Fitting a minibinder to exodeoxyribonuclease III

The surface this binder covers on exodeoxyribonuclease III, a bacterial DNA repair enzyme, is made of loops and short stretches of helix. Arginines and lysines give it positive charge, and tyrosine, leucine and proline side chains lie among them. The binder, 63 residues long, lays two helices across this patch.

Target sequence: MKIVTWNVNSIRTRLERLQSWIASDAPDIVCLQELKCQDSEYPTDEIGALGYHSAIFGQRTYNGVAIISKFPIVDIQRGFPDGWDDAQARLIAGTIGNWRVVSVYVPNGGEMNSDKYQYKLEWLDHFLLYLKTECTPQQPIILCGDYNVAADELDVANLSAWENTSLYNPEVCGRLQHLRDWGLTDMVRKHHPGGRIYTWWDYRQLAFPKNDGLRIDHILASQPLADLSLGARVVRDQRKGVKPSDHAPVEATFDNA

Starting binder: MSEERFEEFLEWFQELVDYFEEEAENVEDEEELEEFLEDMRDQFEELLMYYGFIPEGSRRRRR

Structure prediction before any mutation:
Amino acid sequence: MKIVTWNVNSIRTRLERLQSWIASDAPDIVCLQELKCQDSEYPTDEIGALGYHSAIFGQRTYNGVAIISKFPIVDIQRGFPDGWDDAQARLIAGTIGNWRVVSVYVPNGGEMNSDKYQYKLEWLDHFLLYLKTECTPQQPIILCGDYNVAADELDVANLSAWENTSLYNPEVCGRLQHLRDWGLTDMVRKHHPGGRIYTWWDYRQLAFPKNDGLRIDHILASQPLADLSLGARVVRDQRKGVKPSDHAPVEATFDNA
Amino acid sequence: MSEERFEEFLEWFQELVDYFEEEAENVEDEEELEEFLEDMRDQFEELLMYYGFIPEGSRRRRR
Repeated sequence: MKIVTWNVNSIRTRLERLQSWIASDAPDIVCLQELKCQDSEYPTDEIGALGYHSAIFGQRTYNGVAIISKFPIVDIQRGFPDGWDDAQARLIAGTIGNWRVVSVYVPNGGEMNSDKYQYKLEWLDHFLLYLKTECTPQQPIILCGDYNVAADELDVANLSAWENTSLYNPEVCGRLQHLRDWGLTDMVRKHHPGGRIYTWWDYRQLAFPKNDGLRIDHILASQPLADLSLGARVVRDQRKGVKPSDHAPVEATFDNA
Repeated sequence: MSEERFEEFLEWFQELVDYFEEEAENVEDEEELEEFLEDMRDQFEELLMYYGFIPEGSRRRRR
């Protein structure tokens, strides 16, 4: 089983790249973020022509999450089911075989102490509530996406640039740790415990040539899936070439047996 | 300069062009246009300095 998470920074802009890469890599499941389109604008026919089913939660202009799979997707949940009045398209969950798969786009948070930053903290608190009320860590569940949080200093190339920002500070790192404490293992960190590995590089400031990146895209798996994991990697080559996303895909592989 | 290094320069040059083409859609008034043009100049100057086409320290302005 091969699962990928990728913030595409517009599915329509990255469609050709996605088609080409999927044809060669052949992942079983892809979690997508930043679709930047409504459901009606999603490239349904093009993704279907690759042999993938789609579960989609889009919105106009911003955000949007999807799951695509070689296998049927059932029991689709869009957003938190807890009654919180949140209209942003940032979470979609689906069942594929016996796996519960979740694609998330955590709020960026903007400036510290802003309304956007408070929304990020609140969103993460609702995400933990979702795990505690709708999920169980003893079942095969995997939560993939753009978390907009670097977990520790290994995940930040330039600490002085990112310390005490909405992407790396004690409050957001603590919330990410609470998700892991509920019963999730970080697939990249499990397979690369000391690695300085990044998933996002700004288009500006020569961030990619200088390798001034962050690891903010994560694949978090429950114990039953983590025990089956064979490896994880960042597909760095997808940050290169014609009109790349500013995020690279993250891939994890699992034993079927 | 090697052919490989020049091809890398062209790749990052094109990435900046693509970035600013998208950012241009967000320019709504004269003040935003001035900021856009200043940022564009600064980013392309940094790229030229990184690949040695202009001297480092030629221009290090916040604009």

Binder helix 1 faces target residues including Y203, R204, P209 and R239, while helix 2 runs along the target's R204 to K210. All structures and outcomes here are computed, with each edit's effect inferred from a modelled complex rather than measured. Each candidate is built from, and compared with, the best design so far, called the parent. Edits always refer to binder residues.

What happens with Y19W+Y50L?

Prediction: The candidate ranks far lower, and the starting design remains the parent. There, Y19 on helix 1 rests against the target's Y203 and R204, and Y50 on helix 2 covers L206, P209 and K210. The edited binder cannot be placed reliably, so its contacts are unknown and neither edit can be singled out.

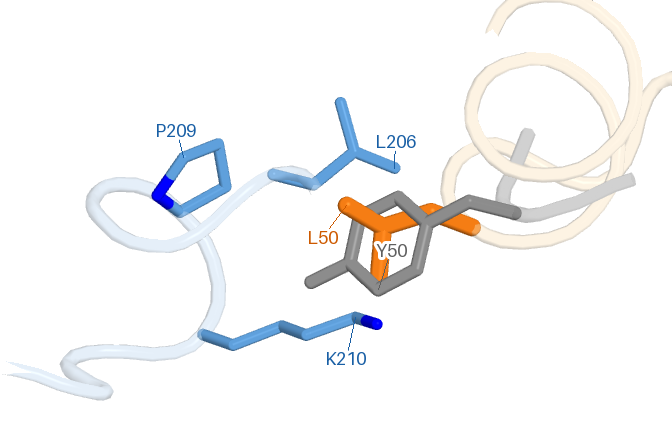
Y50L beside target L206, P209 and K210, with the old side chain in gray, the new one in orange and target residues in blue. Only one of the repeated predictions is pictured each time, with dashes for its possible hydrogen bonds; the text follows the consensus of the predictions, so the two can differ.

How does Q43N fare?

Prediction: It is predicted to improve binding and becomes the parent. Like glutamine, the shorter asparagine on helix 2 touches the target's R204 and hydrogen bonds to the backbone of Q205. Binder Y19 also gains a hydrogen bond to R204, so the smaller amide may let the helices settle better around that arginine.

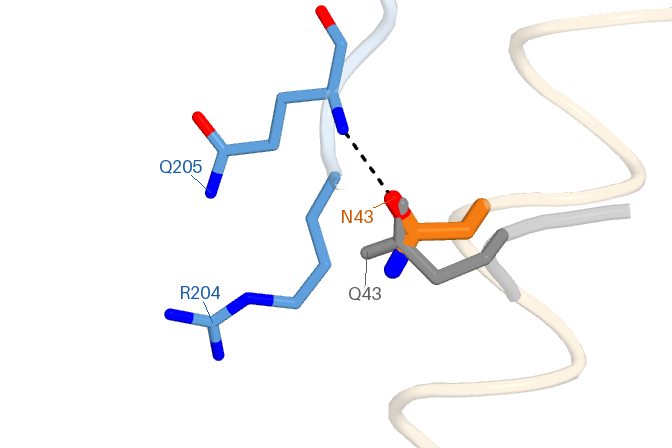
Q43N with target R204 and Q205.

What about E11D+N43H?

Prediction: Predicted affinity is much lower, and the pair is dropped. In the parent, E11 on helix 1 hydrogen bonds to the backbone of target G241, and N43 to that of Q205. A shorter acid or a bulkier ring could disturb these bonds, but no dependable complex emerges to show it.

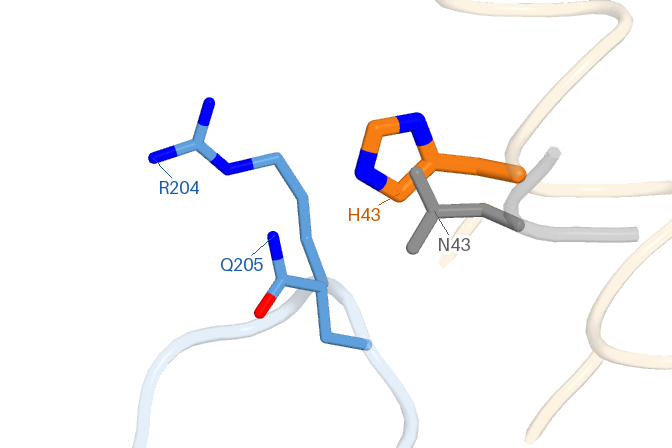
N43H with target R204 and Q205.

What comes of E15I+N43W?

Prediction: This candidate badly underperforms in silico and is discarded. Binder E15, on helix 1, normally touches the target's Y203 and forms a salt bridge with R239. Isoleucine cannot make that bridge, and tryptophan is far larger than N43. The binding geometry is too uncertain to divide the blame.

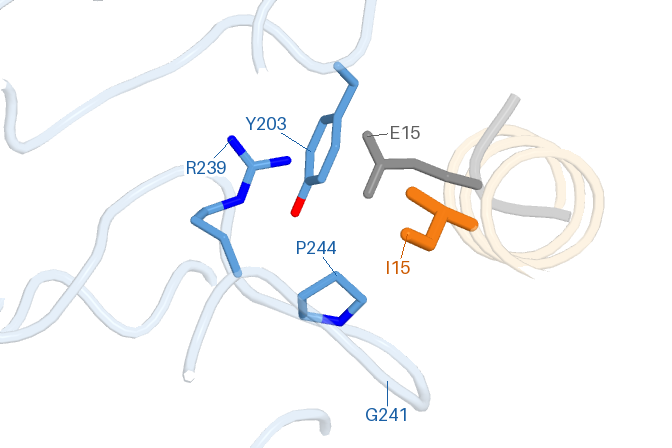
E15I among target Y203, R239, G241 and P244.

How does E7R+W12L compare?

Prediction: It outperforms the parent in silico, and both edits carry forward. On helix 1, position 7 makes no lasting target contact as either residue. W12 touched the target's F208 and P209, while leucine keeps only P209.

Elsewhere, binder E15 gains contact with P244 and L16 with R204, and E11 now leans against G241 without its hydrogen bond. Binder D18 loses K243, and Y50 loses K210. Helix 1 may be reseating around the smaller side chain, though neither edit is tested alone.

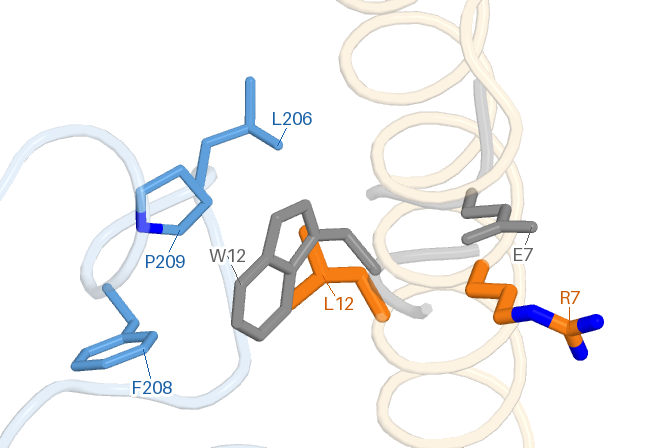
W12L and E7R, with target L206, F208 and P209.

Does M40A matter?

Prediction: The edit is predicted to be neutral and is not kept. Neither methionine nor alanine at this helix 2 position engages the target consistently, which may explain the indifference.

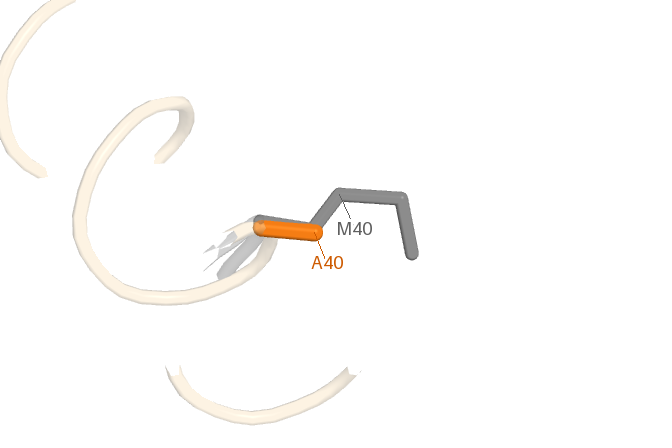
M40A, with no target residue near enough to draw.

What does E11V do?

Prediction: It ranks lower, so E11 stays. Valine sits against the target's G241 just as glutamate does, and the contacts do not explain the difference. Losing a negative charge near a basic surface, or valine's weaker preference for helices, could contribute.

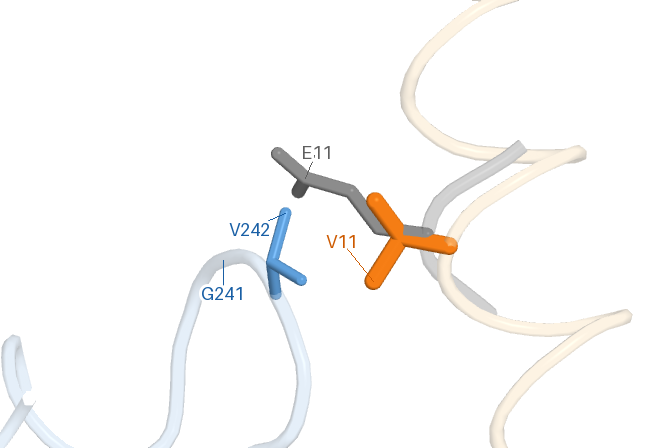
E11V with target G241 and V242.

And F20H?

Prediction: This edit is predicted to impair binding and is left behind. F20 on helix 1 lies against the target's R204, but histidine does not hold that contact. Binder L16 also loses touch with R204, and D39 loses its salt bridge to it, although E11 regains its hydrogen bond to G241. The smaller, more polar ring seems to unsettle the binder around the arginine.

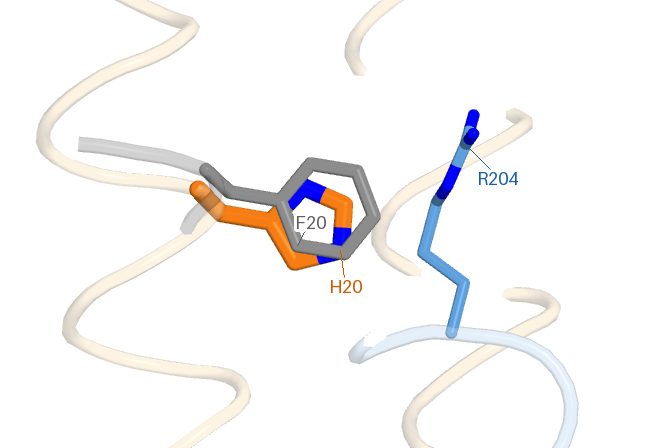
F20H beside target R204.

Where does E15K+F20Y land?

Prediction: It ranks far below the parent, which is retained. Lysine replaces the binder's salt bridge partner for target R239 with a like charge, and tyrosine adds a hydroxyl to the ring beside R204. Repulsion is a plausible cause, but there is no trustworthy pose to check it against.

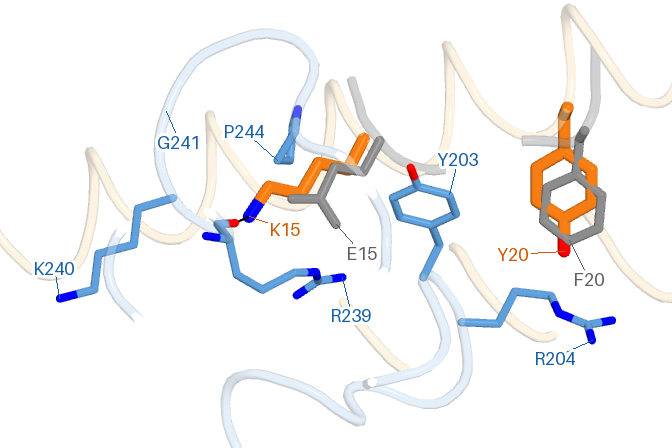
E15K and F20Y, with target Y203, R204, R239, K240, G241 and P244.

What is the effect of Y19S?

Prediction: It is predicted to be deleterious, and tyrosine stays. Serine still touches the target's Y203 and hydrogen bonds to R204, and binder E23 gains a salt bridge to R204. What disappears is the ring's packing against that arginine, which the polar contacts apparently cannot replace.

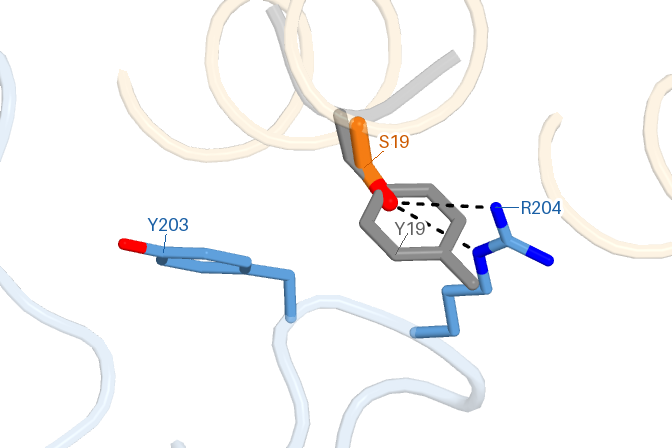
Y19S with target Y203 and R204.

How does E15M do?

Prediction: Predicted affinity is lower, so the edit is not adopted. Methionine preserves contact with the target's Y203 and P244, and binder E11 recovers its hydrogen bond to G241, but the salt bridge to R239 is gone. This suggests that position 15 needs a polar partner for the arginine as well as bulk.

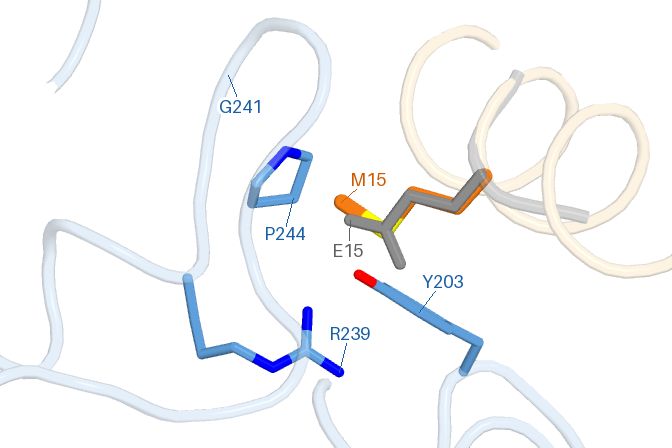
E15M among target Y203, R239, G241 and P244.

What happens with N43W alone?

Prediction: It is predicted to impair binding severely and is set aside. Tryptophan presses against the target's R204 and Q205 but lacks asparagine's backbone hydrogen bond. Binder D39 loses its salt bridge to R204, and E46 loses contact with Q205. The ring probably crowds the site, and this edit could by itself account for the earlier E15I+N43W result.

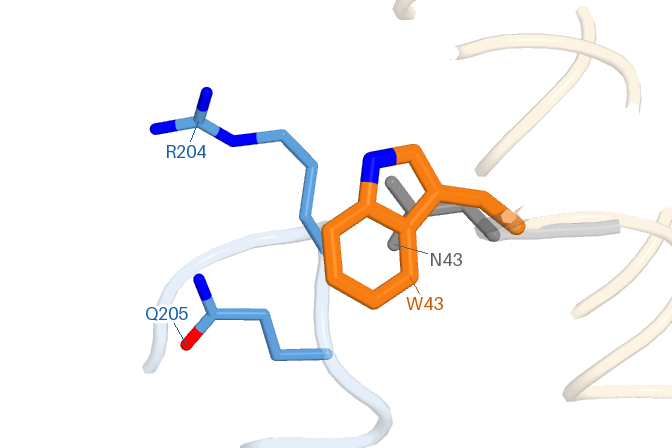
N43W with target R204 and Q205.

What about F20Y+E46I?

Prediction: The candidate ranks about level with the parent, which stays in place. Tyrosine only grazes the target's R204. On helix 2, E46 touched Q205 and L206 and formed a salt bridge with K210, whereas isoleucine keeps just L206. Binder N43 gains a hydrogen bond to Q205, perhaps offsetting these losses. Since F20Y is tolerated here, lysine is the likelier culprit in E15K+F20Y.

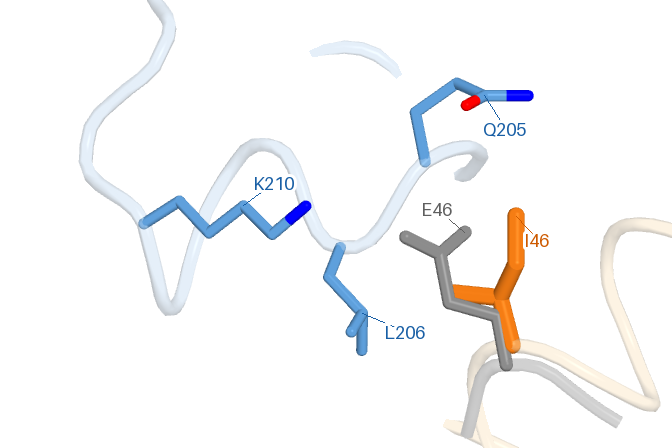
E46I with target Q205, L206 and K210.

How does F20V+E46R turn out?

Prediction: It is predicted to be strongly deleterious and goes no further. Valine removes the binder's ring beside target R204, and arginine puts a positive charge where E46 paired with K210. Either could hurt, and the complex is too poorly defined to tell which does.

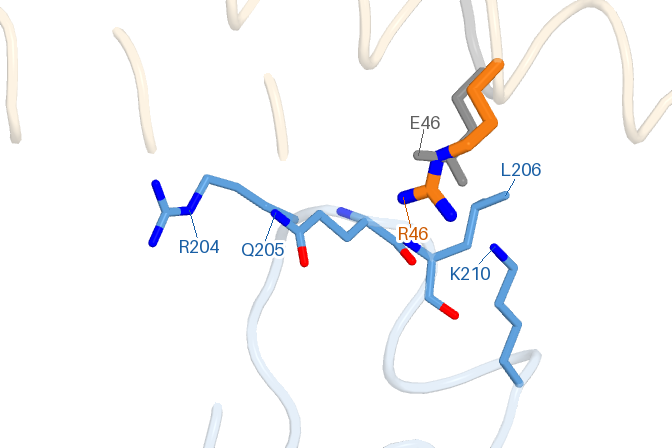
E46R laid onto the parent's pose, with target R204, Q205, L206 and K210.

What does E15Q+D39E bring?

Prediction: It ranks higher, and both edits are kept. Glutamine trades the salt bridge with target R239 for a hydrogen bond, adds another to the backbone of G241, and keeps P244 while giving up Y203. On helix 2, E39 forms a salt bridge with R204 as D39 did, and binder L16 loses contact with that arginine. An amide can both donate and accept hydrogen bonds, which may suit position 15, but the gain belongs to the pair.

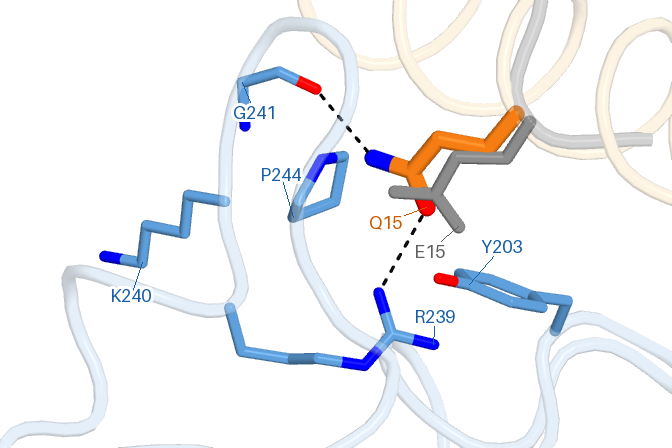
E15Q among target Y203, R239, K240, G241 and P244.

That candidate is the best overall. It carries E7R+W12L+E15Q+D39E+Q43N, ranks far above the starting design, and has a confidently predicted interface.

Final binder: MSEERFREFLELFQQLVDYFEEEAENVEDEEELEEFLEEMRDNFEELLMYYGFIPEGSRRRRR

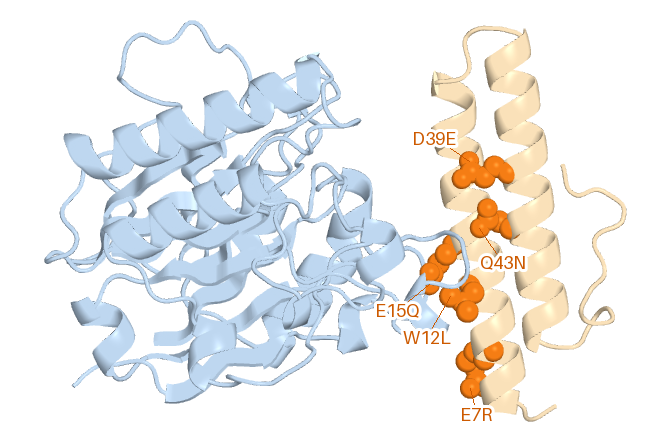
The final complex, with the target in pale blue, the binder in pale orange and side chains that differ from the start as orange spheres.

For this target, the predictions favor a binder that surrounds R204. That means a tyrosine ring at binder position 19, an acid at 39, and a small amide at 43 that also reaches the backbone of Q205. Phenylalanine at 20 is preferred to histidine. Facing the target's R239 and G241, position 15 does best with a polar side chain, glutamine in the final design, while glutamate beats valine at 11.

The target's L206 and P209 are covered by binder L12, L47 and Y50, which points to hydrophobic side chains there. Binder E22 and E46 pair with the target's K36 and K210, although the latter bridge appears dispensable in at least one combination.

The predictions argue against a bulky ring at 43, serine at 19 and a purely hydrophobic side chain at 15. Positive charges at 15 or 46 also look risky on this basic surface, though each appears only alongside another edit.